Substitutions in a nanobody designed against an ASCH domain protein

The target is an ASCH domain-containing protein from Nitrososphaerota.

Target sequence: MRRIIRFKPEYLDLILKGLKTSTIRPGDGGEYAKELILTDGNRRIAAELLAVEVMTLREAVNTRYRLEGYSSPEELYQSIKKIYNSLGPDDPVTIIHFDPKT

Starting nanobody, numbered sequentially along the chain: QVQLVESGGGLVQAGGSLRLSCAASGYTSGIINSGWFRQAPGKEREGVAAMSARSGATLYADSVKGRFTISRDKGKNTVYLQMDSLKPEDTATYYCAAIALEGRFQASLHWGQGTQVTVSS

Predicted starting complex, target first:
């Protein structure tokens, strides 16, 4: 069974360049599939699920921002707030680590 | 009981080099990502370099690109940070970090205790 993960086109560009190897989603875990499809609506990339982590948004932005393709925790935090405007720093998030099949 | 042990820190003059090592043990299913963070007095901890265990792909802070190189041994049990052309602003405590699998997909971040790097002018 495969899970589809949607990204903005610029994030898929970072993934293809090897500059983004994880994604942050609100909430505490969920159902995980070994096989992933990463998409921006036009392109589709097969990927393997490597790992899942659950932590607070605060911990995620301070420790995973480079894996998310950002140069600082603050830039990552602001990007996440634009997408999930009600998500606070003490709320749980899930970090999904993947390996694209390119 | 994942343990990360850093070594190789010390005092060095500006323009010099140091090589940090991080030995990992106590993991059961493997490490998916390793990296180095640093924290200078009065500053936030910042990511310096990261490496994917699967692909070997590397990521660097802009402030260290071209001067620092992250690498690993064949067994992927030891990760290194080669630091060249060191500057006084590189002075910090350097921490090894690793994301280790604890189950089929569940993982968590582990930290070493840190090693001091001091760059004098």
């Amino acid at each position: 069974m495969r899970r589809i993960i949607r990204f903005k086109p610029e994030y898929l560009d970072l993934i293809l360049k090897g500059l983004k190897t994880s994604t942050i989603r609100p909430g505490d875990g969920g159902e995980y599939a070994k096989e992933l499809i990463l998409t921006d609506g036009n392109r589709r990339i097969a990927a393997e699920l490597l790992a899942v982590e659950v932590m607070t948004l605060r911990e995620a932005v301070n420790t995973r921002y480079r894996l998310e393709g950002y140069s600082s925790p603050e830039e990552l935090y602001q990007s996440i707030k634009k997408i999930y405007n009600s998500l606070g720093p003490d709320d749980p998030v899930t970090i999904i680590h993947f390996d694209p099949k390119t | 009981q994942v343990q990360l042990v850093e070594s190789g820190g010390g005092l060095v003059q500006a323009g010099g080099s140091l090589r940090l090592s991080c030995a990992a043990s106590g993991y059961t299913s493997g490490i998916i990502n390793s990296g180095w963070f640093r924290q200078a007095p009065g500053k936030e901890r910042e990511g310096v370099a990261a490496m994917s265990a699967r692909s070997g792909a590397t990521l660097y802070a802009d402030s260290v690109k071209g001067r620092f190189t992250i690498s690993r041994d064949k067994g992927k049990n030891t990760v290194y940070l080669q630091m060249d052309s060191l500057k006084p602003e590189d002075t910090a405590t350097y921490y090894c970090a690793a994301i280790a699998l604890e189950g089929r997909f569940q993982a968590s971040l582990h930290w070493g205790q840190g090693t001091q790097v001091t760059v004098s002018s």

Nothing here is measured: every structure and outcome is a computed prediction.

1. Q106T, in CDR3, underperforms badly in silico. Q106 only grazes target V52, yet with threonine the nanobody cannot be placed reliably. So marginal a contact does not explain this, although a β-branched residue may disturb the loop's shape.

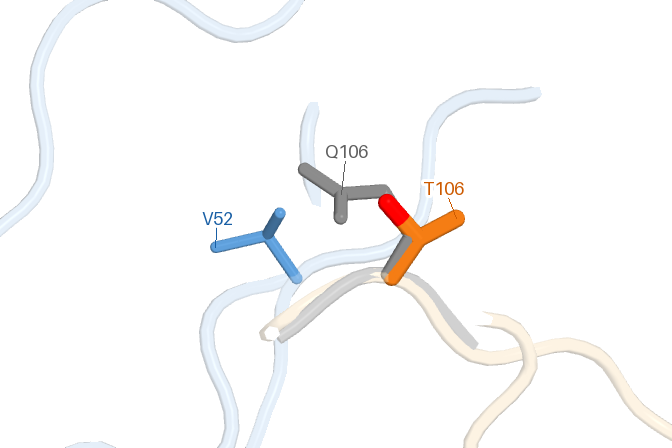
Q106T beside target V52, with the old side chain in gray, the new one in orange and target residues in blue. Throughout, dashed lines are the polar contacts of just the one model drawn; a bond that most other predictions lack is treated as absent in the text.

2. L59V, in CDR2, comes out about level in the prediction. Leucine rests against target L19, R66 and L67, whereas the shorter valine reaches only R66. Binder R54 picks up target L50, while binder Y60 and L109 lose backbone hydrogen bonds. Leucine's extra reach appears dispensable here, but the parent sequence keeps it.

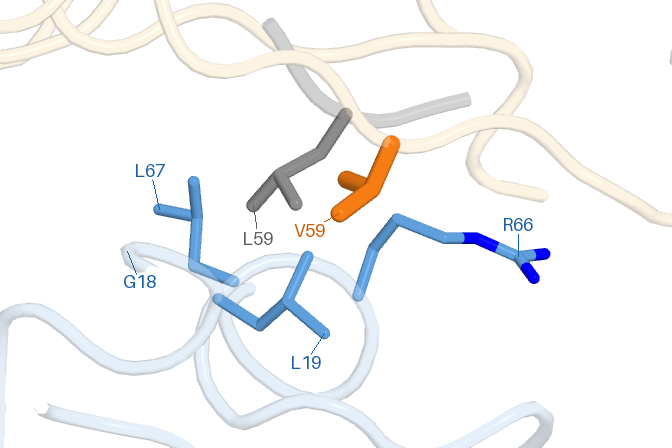
L59V with target G18, L19, R66 and L67.

3. L109F, in CDR3, brings a large predicted loss. L109 lies against target T63 and R64, and its backbone hydrogen-bonds to target E53. The mutant has no dependable binding mode, perhaps because a rigid ring fits poorly against this helix.

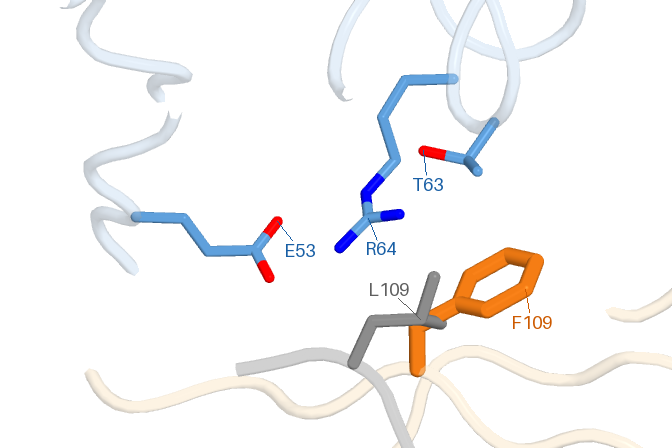
L109F with target E53, T63 and R64.

4. S108L, also in CDR3, is strongly disfavored by the calculation. Serine merely brushes target E53, and leucine leaves the complex uncertain. A bulky, nonpolar group may be ill suited beside that carboxylate, though no modelled contact establishes this.

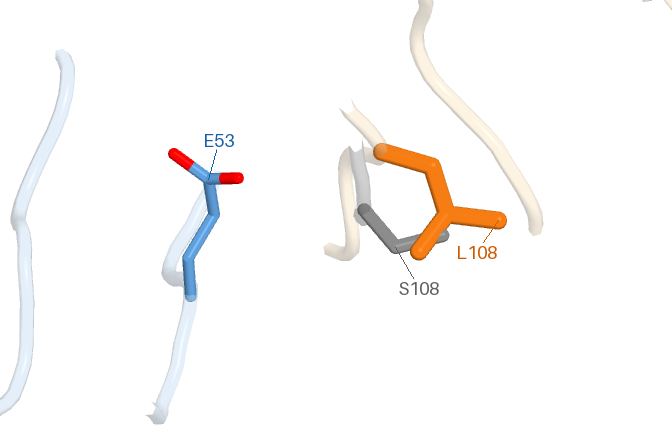
S108L beside target E53.

5. L109Q falls far behind in the prediction. Leucine's contacts with target T63 and R64 give way to an unresolved arrangement. Glutamine is similar in size but polar, so this result and L109F together suggest that both shape and hydrophobicity matter.

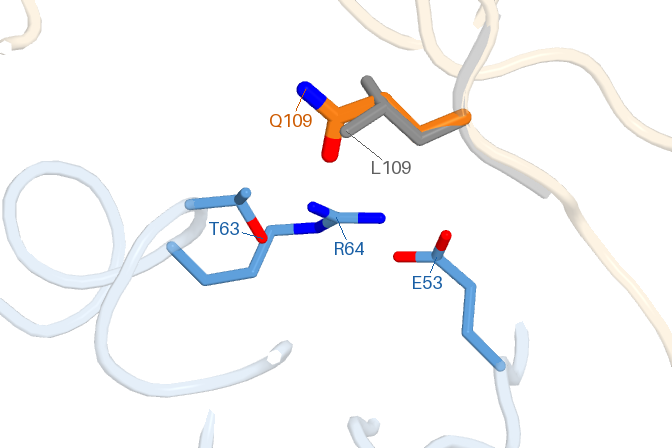
L109Q laid onto the parent's pose, with target E53, T63 and R64.

6. F105S, in CDR3, is far inferior by the score. The phenyl ring lies against target K34 and L49, while its backbone pairs with that of target V52. No trustworthy pose emerges with serine. Serine could make the same backbone bond, so the missing ring is the likelier cause.

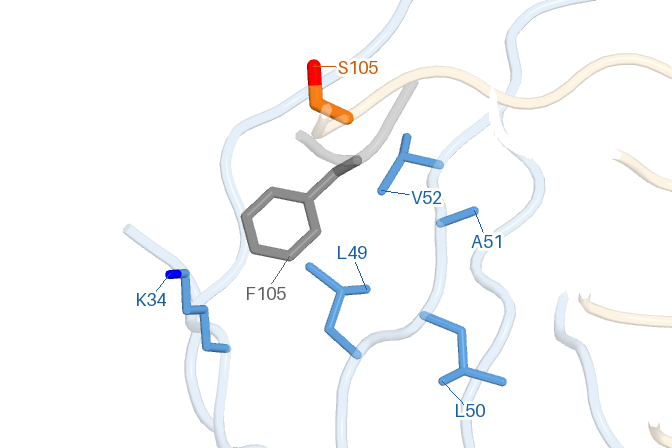
F105S with target K34 and L49 through V52.

7. N33E, in CDR1, outperforms the parent sequence in silico. Asparagine touches target L67; glutamate keeps that contact and extends to target R66, forming a salt bridge. The pose shifts, bringing binder F37 and A50 against R66. Meanwhile, F37 leaves target T63, binder G47 loses its backbone bond to R66, and binder R54 trades its salt bridge with target E48 for closer packing with D99. The new charge pair plausibly outweighs these losses, and E33 is carried forward.

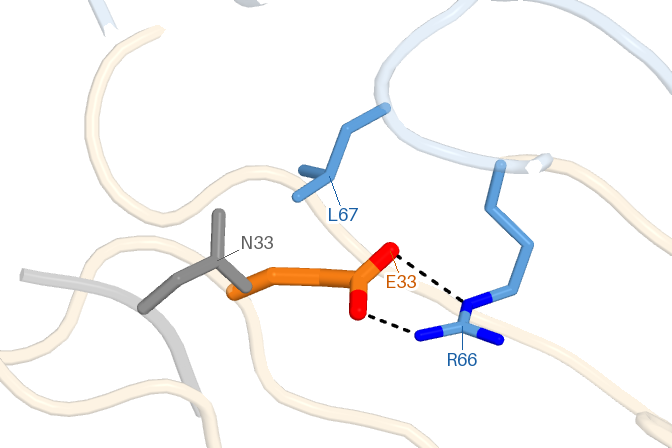
N33E with target R66 and L67.

8. F105Y yields a predicted gain. Tyrosine reproduces phenylalanine's contacts with target K34 and L49 and the backbone bond to V52. Its hydroxyl has no identified partner, so the contacts leave the improvement unexplained. The parent sequence now carries N33E + F105Y.

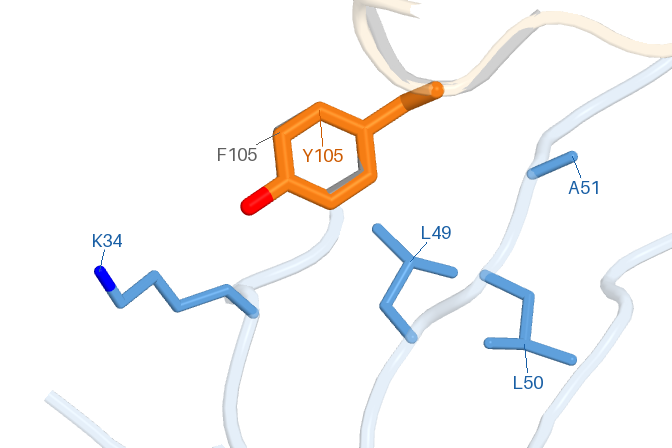
F105Y with target K34, L49, L50 and A51.

9. I32Y, in CDR1, underperforms by a wide margin in silico. Isoleucine sits against target H97, on a strand, whereas the tyrosine mutant finds no convincing position on the target. The longer aromatic side chain may simply lack room.

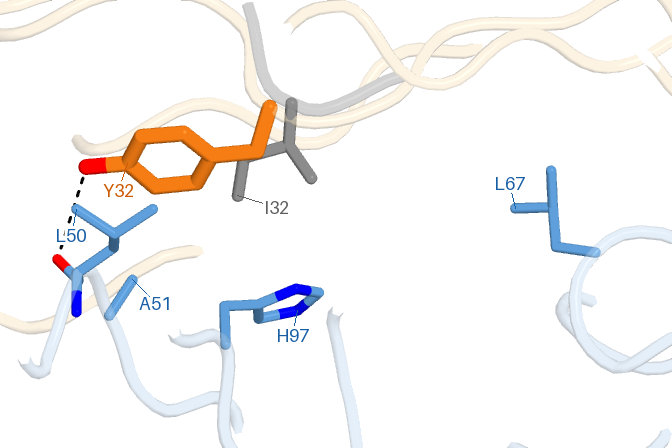
I32Y with target L50, A51, L67 and H97.

10. L109F, now in the N33E + F105Y background, is again heavily disfavored by the calculation. This time a pose is obtained, and phenylalanine meets target T63 and R64 just as leucine does. Binder F37 gains target Y65, and binder L59 moves from target S71 to R66. These changes do not account for the loss, but leucine is preferred in both backgrounds.

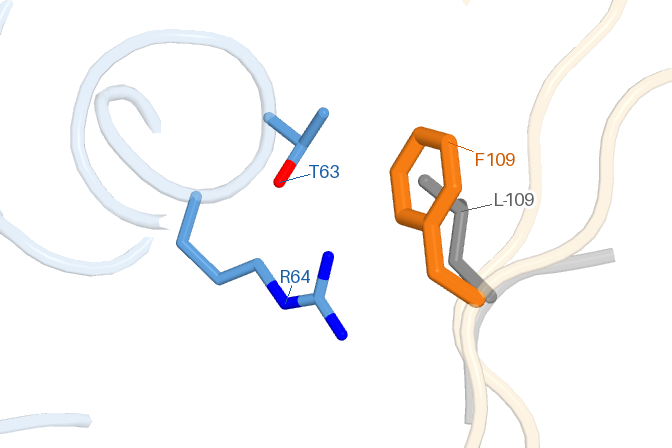
L109F with target T63 and R64.

11. Q106I incurs a large predicted loss. Glutamine skims target A51 and V52, and isoleucine only A51. Binder L109 parts from target R64, and binder R104 approaches target K34, bringing two positive charges together. That repulsion may contribute, and since threonine also fares poorly, the loop may resist β-branching at 106.

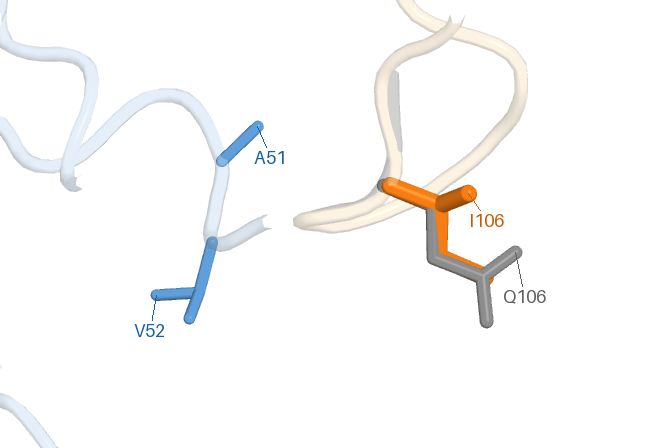
Q106I with target A51 and V52.

12. S52N, in CDR2, comes out ahead in the prediction. Serine has no persistent partner, but the longer asparagine hydrogen-bonds to target T21. Binder S55 and A57 settle against target G18 and L19, and binder L59 exchanges target S71 for R66, although binder L109 loses target R64. The amide probably helps seat CDR2 on this target loop, and N52 joins the parent sequence.

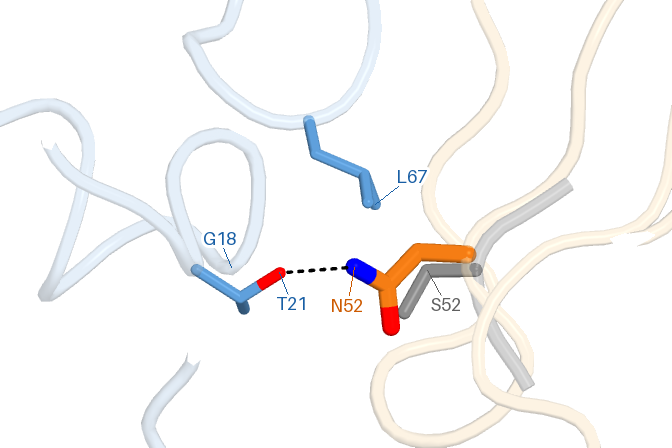
S52N with target G18, T21 and L67.

13. N52Y is markedly inferior by the score. In place of the hydrogen bond to target T21, tyrosine bonds to the backbone of target L19 and R66 and presses against L19, T21 and L67. However, binder S55 loses its hydrogen bond and packing with target G18, and binder E33 packs less closely with R66. The ring seems to win its contacts by displacing its neighbors, so asparagine stays.

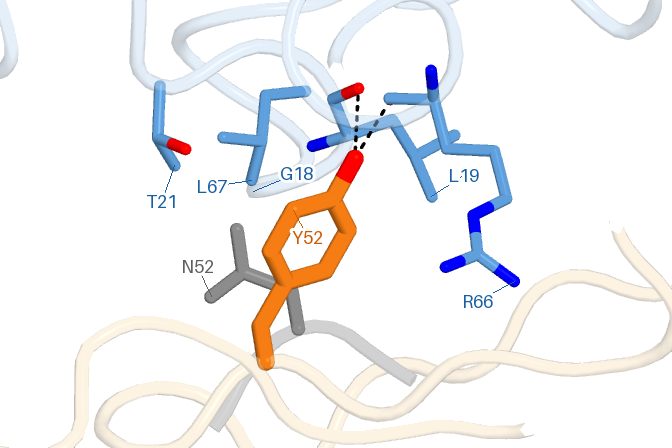
N52Y with target G18, L19, T21, R66 and L67.

14. A57G, in CDR2, underperforms in silico. Alanine's methyl group touches target L19, and glycine makes no lasting contact. Removing this small hydrophobic contact, perhaps along with added backbone flexibility, would explain the loss.

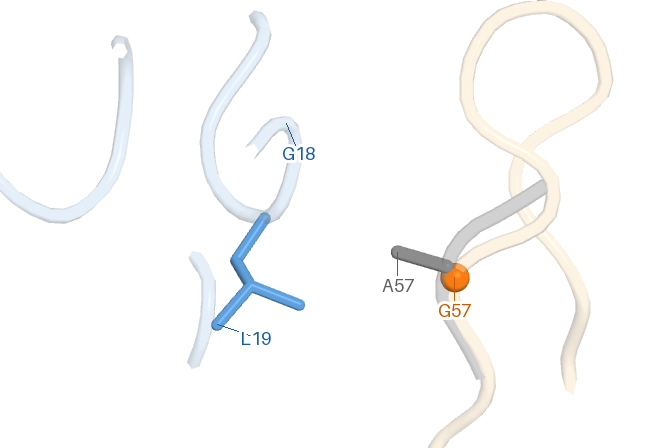
A57G with target G18 and L19.

15. E33Y comes out behind in the prediction. Tyrosine keeps target L67, adds H97 and hydrogen-bonds to T21, but gives up the salt bridge with R66. Binder G47 gains backbone bonds, while binder F37, S55 and I99 lose contacts with target R66, G18 and L67, respectively. As neutral asparagine also trails glutamate, the negative charge probably matters.

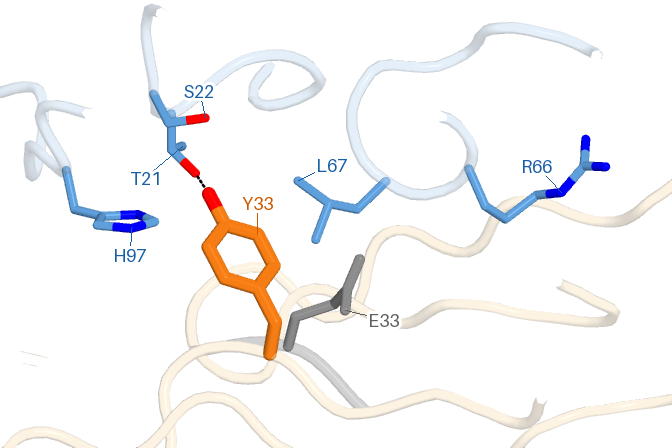
E33Y with target T21, S22, R66, L67 and H97.

16. Y105F, which restores the original residue, is essentially neutral by the score. Either ring contacts target K34 and L49, with the backbone bond to V52 intact. The earlier advantage of tyrosine thus does not reappear with N52 present, suggesting that the ring matters more than its hydroxyl. The parent sequence retains Y105.

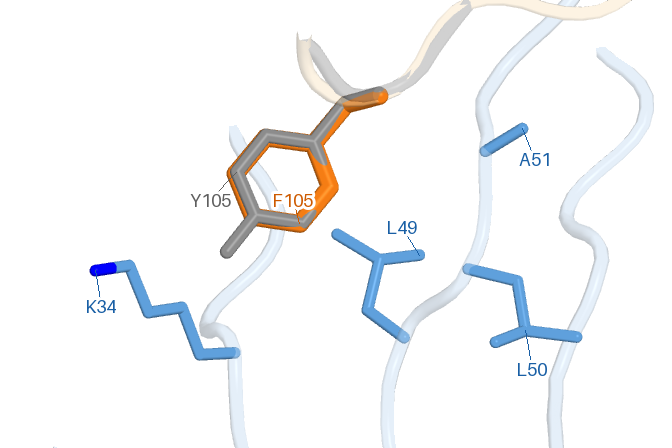
Y105F with target K34, L49, L50 and A51.

The best design is N33E + S52N + F105Y. It far outperforms the starting nanobody in silico, and its interface is predicted with confidence.

Final sequence: QVQLVESGGGLVQAGGSLRLSCAASGYTSGIIESGWFRQAPGKEREGVAAMNARSGATLYADSVKGRFTISRDKGKNTVYLQMDSLKPEDTATYYCAAIALEGRYQASLHWGQGTQVTVSS

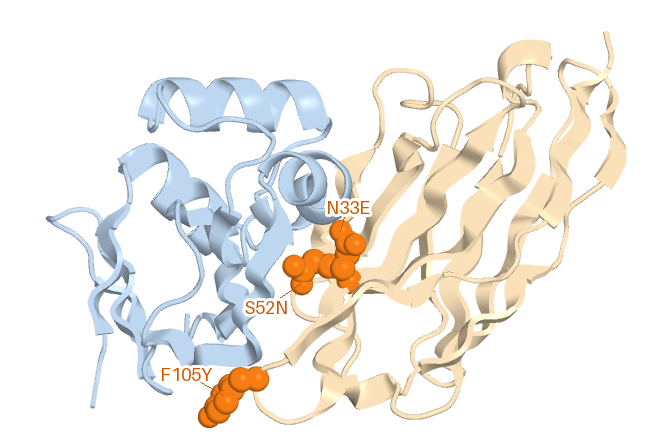
The final complex, with the target in pale blue, the nanobody in pale orange and the substituted side chains as orange spheres.

Against this target, the predictions favor an acidic residue at binder position 33, paired with target R66, which binder F37, A50 and L59 also contact. In CDR2, they favor a compact amide at 52 for target T21 and a methyl group at 57 for target L19, while 59 accepts leucine or valine. In CDR3, they favor phenylalanine or tyrosine at 105, against target K34 and L49 and backbone-paired with V52, and leucine at 109 against the helix at target T63. Isoleucine at 32 is preferred to tyrosine beside target H97.

The calculations argue against tyrosine at 32, 33 or 52, glycine at 57, serine at 105, and phenylalanine or glutamine at 109. They also disfavor β-branched residues at 106 and leucine at 108, even though the original residues there make little contact with the target.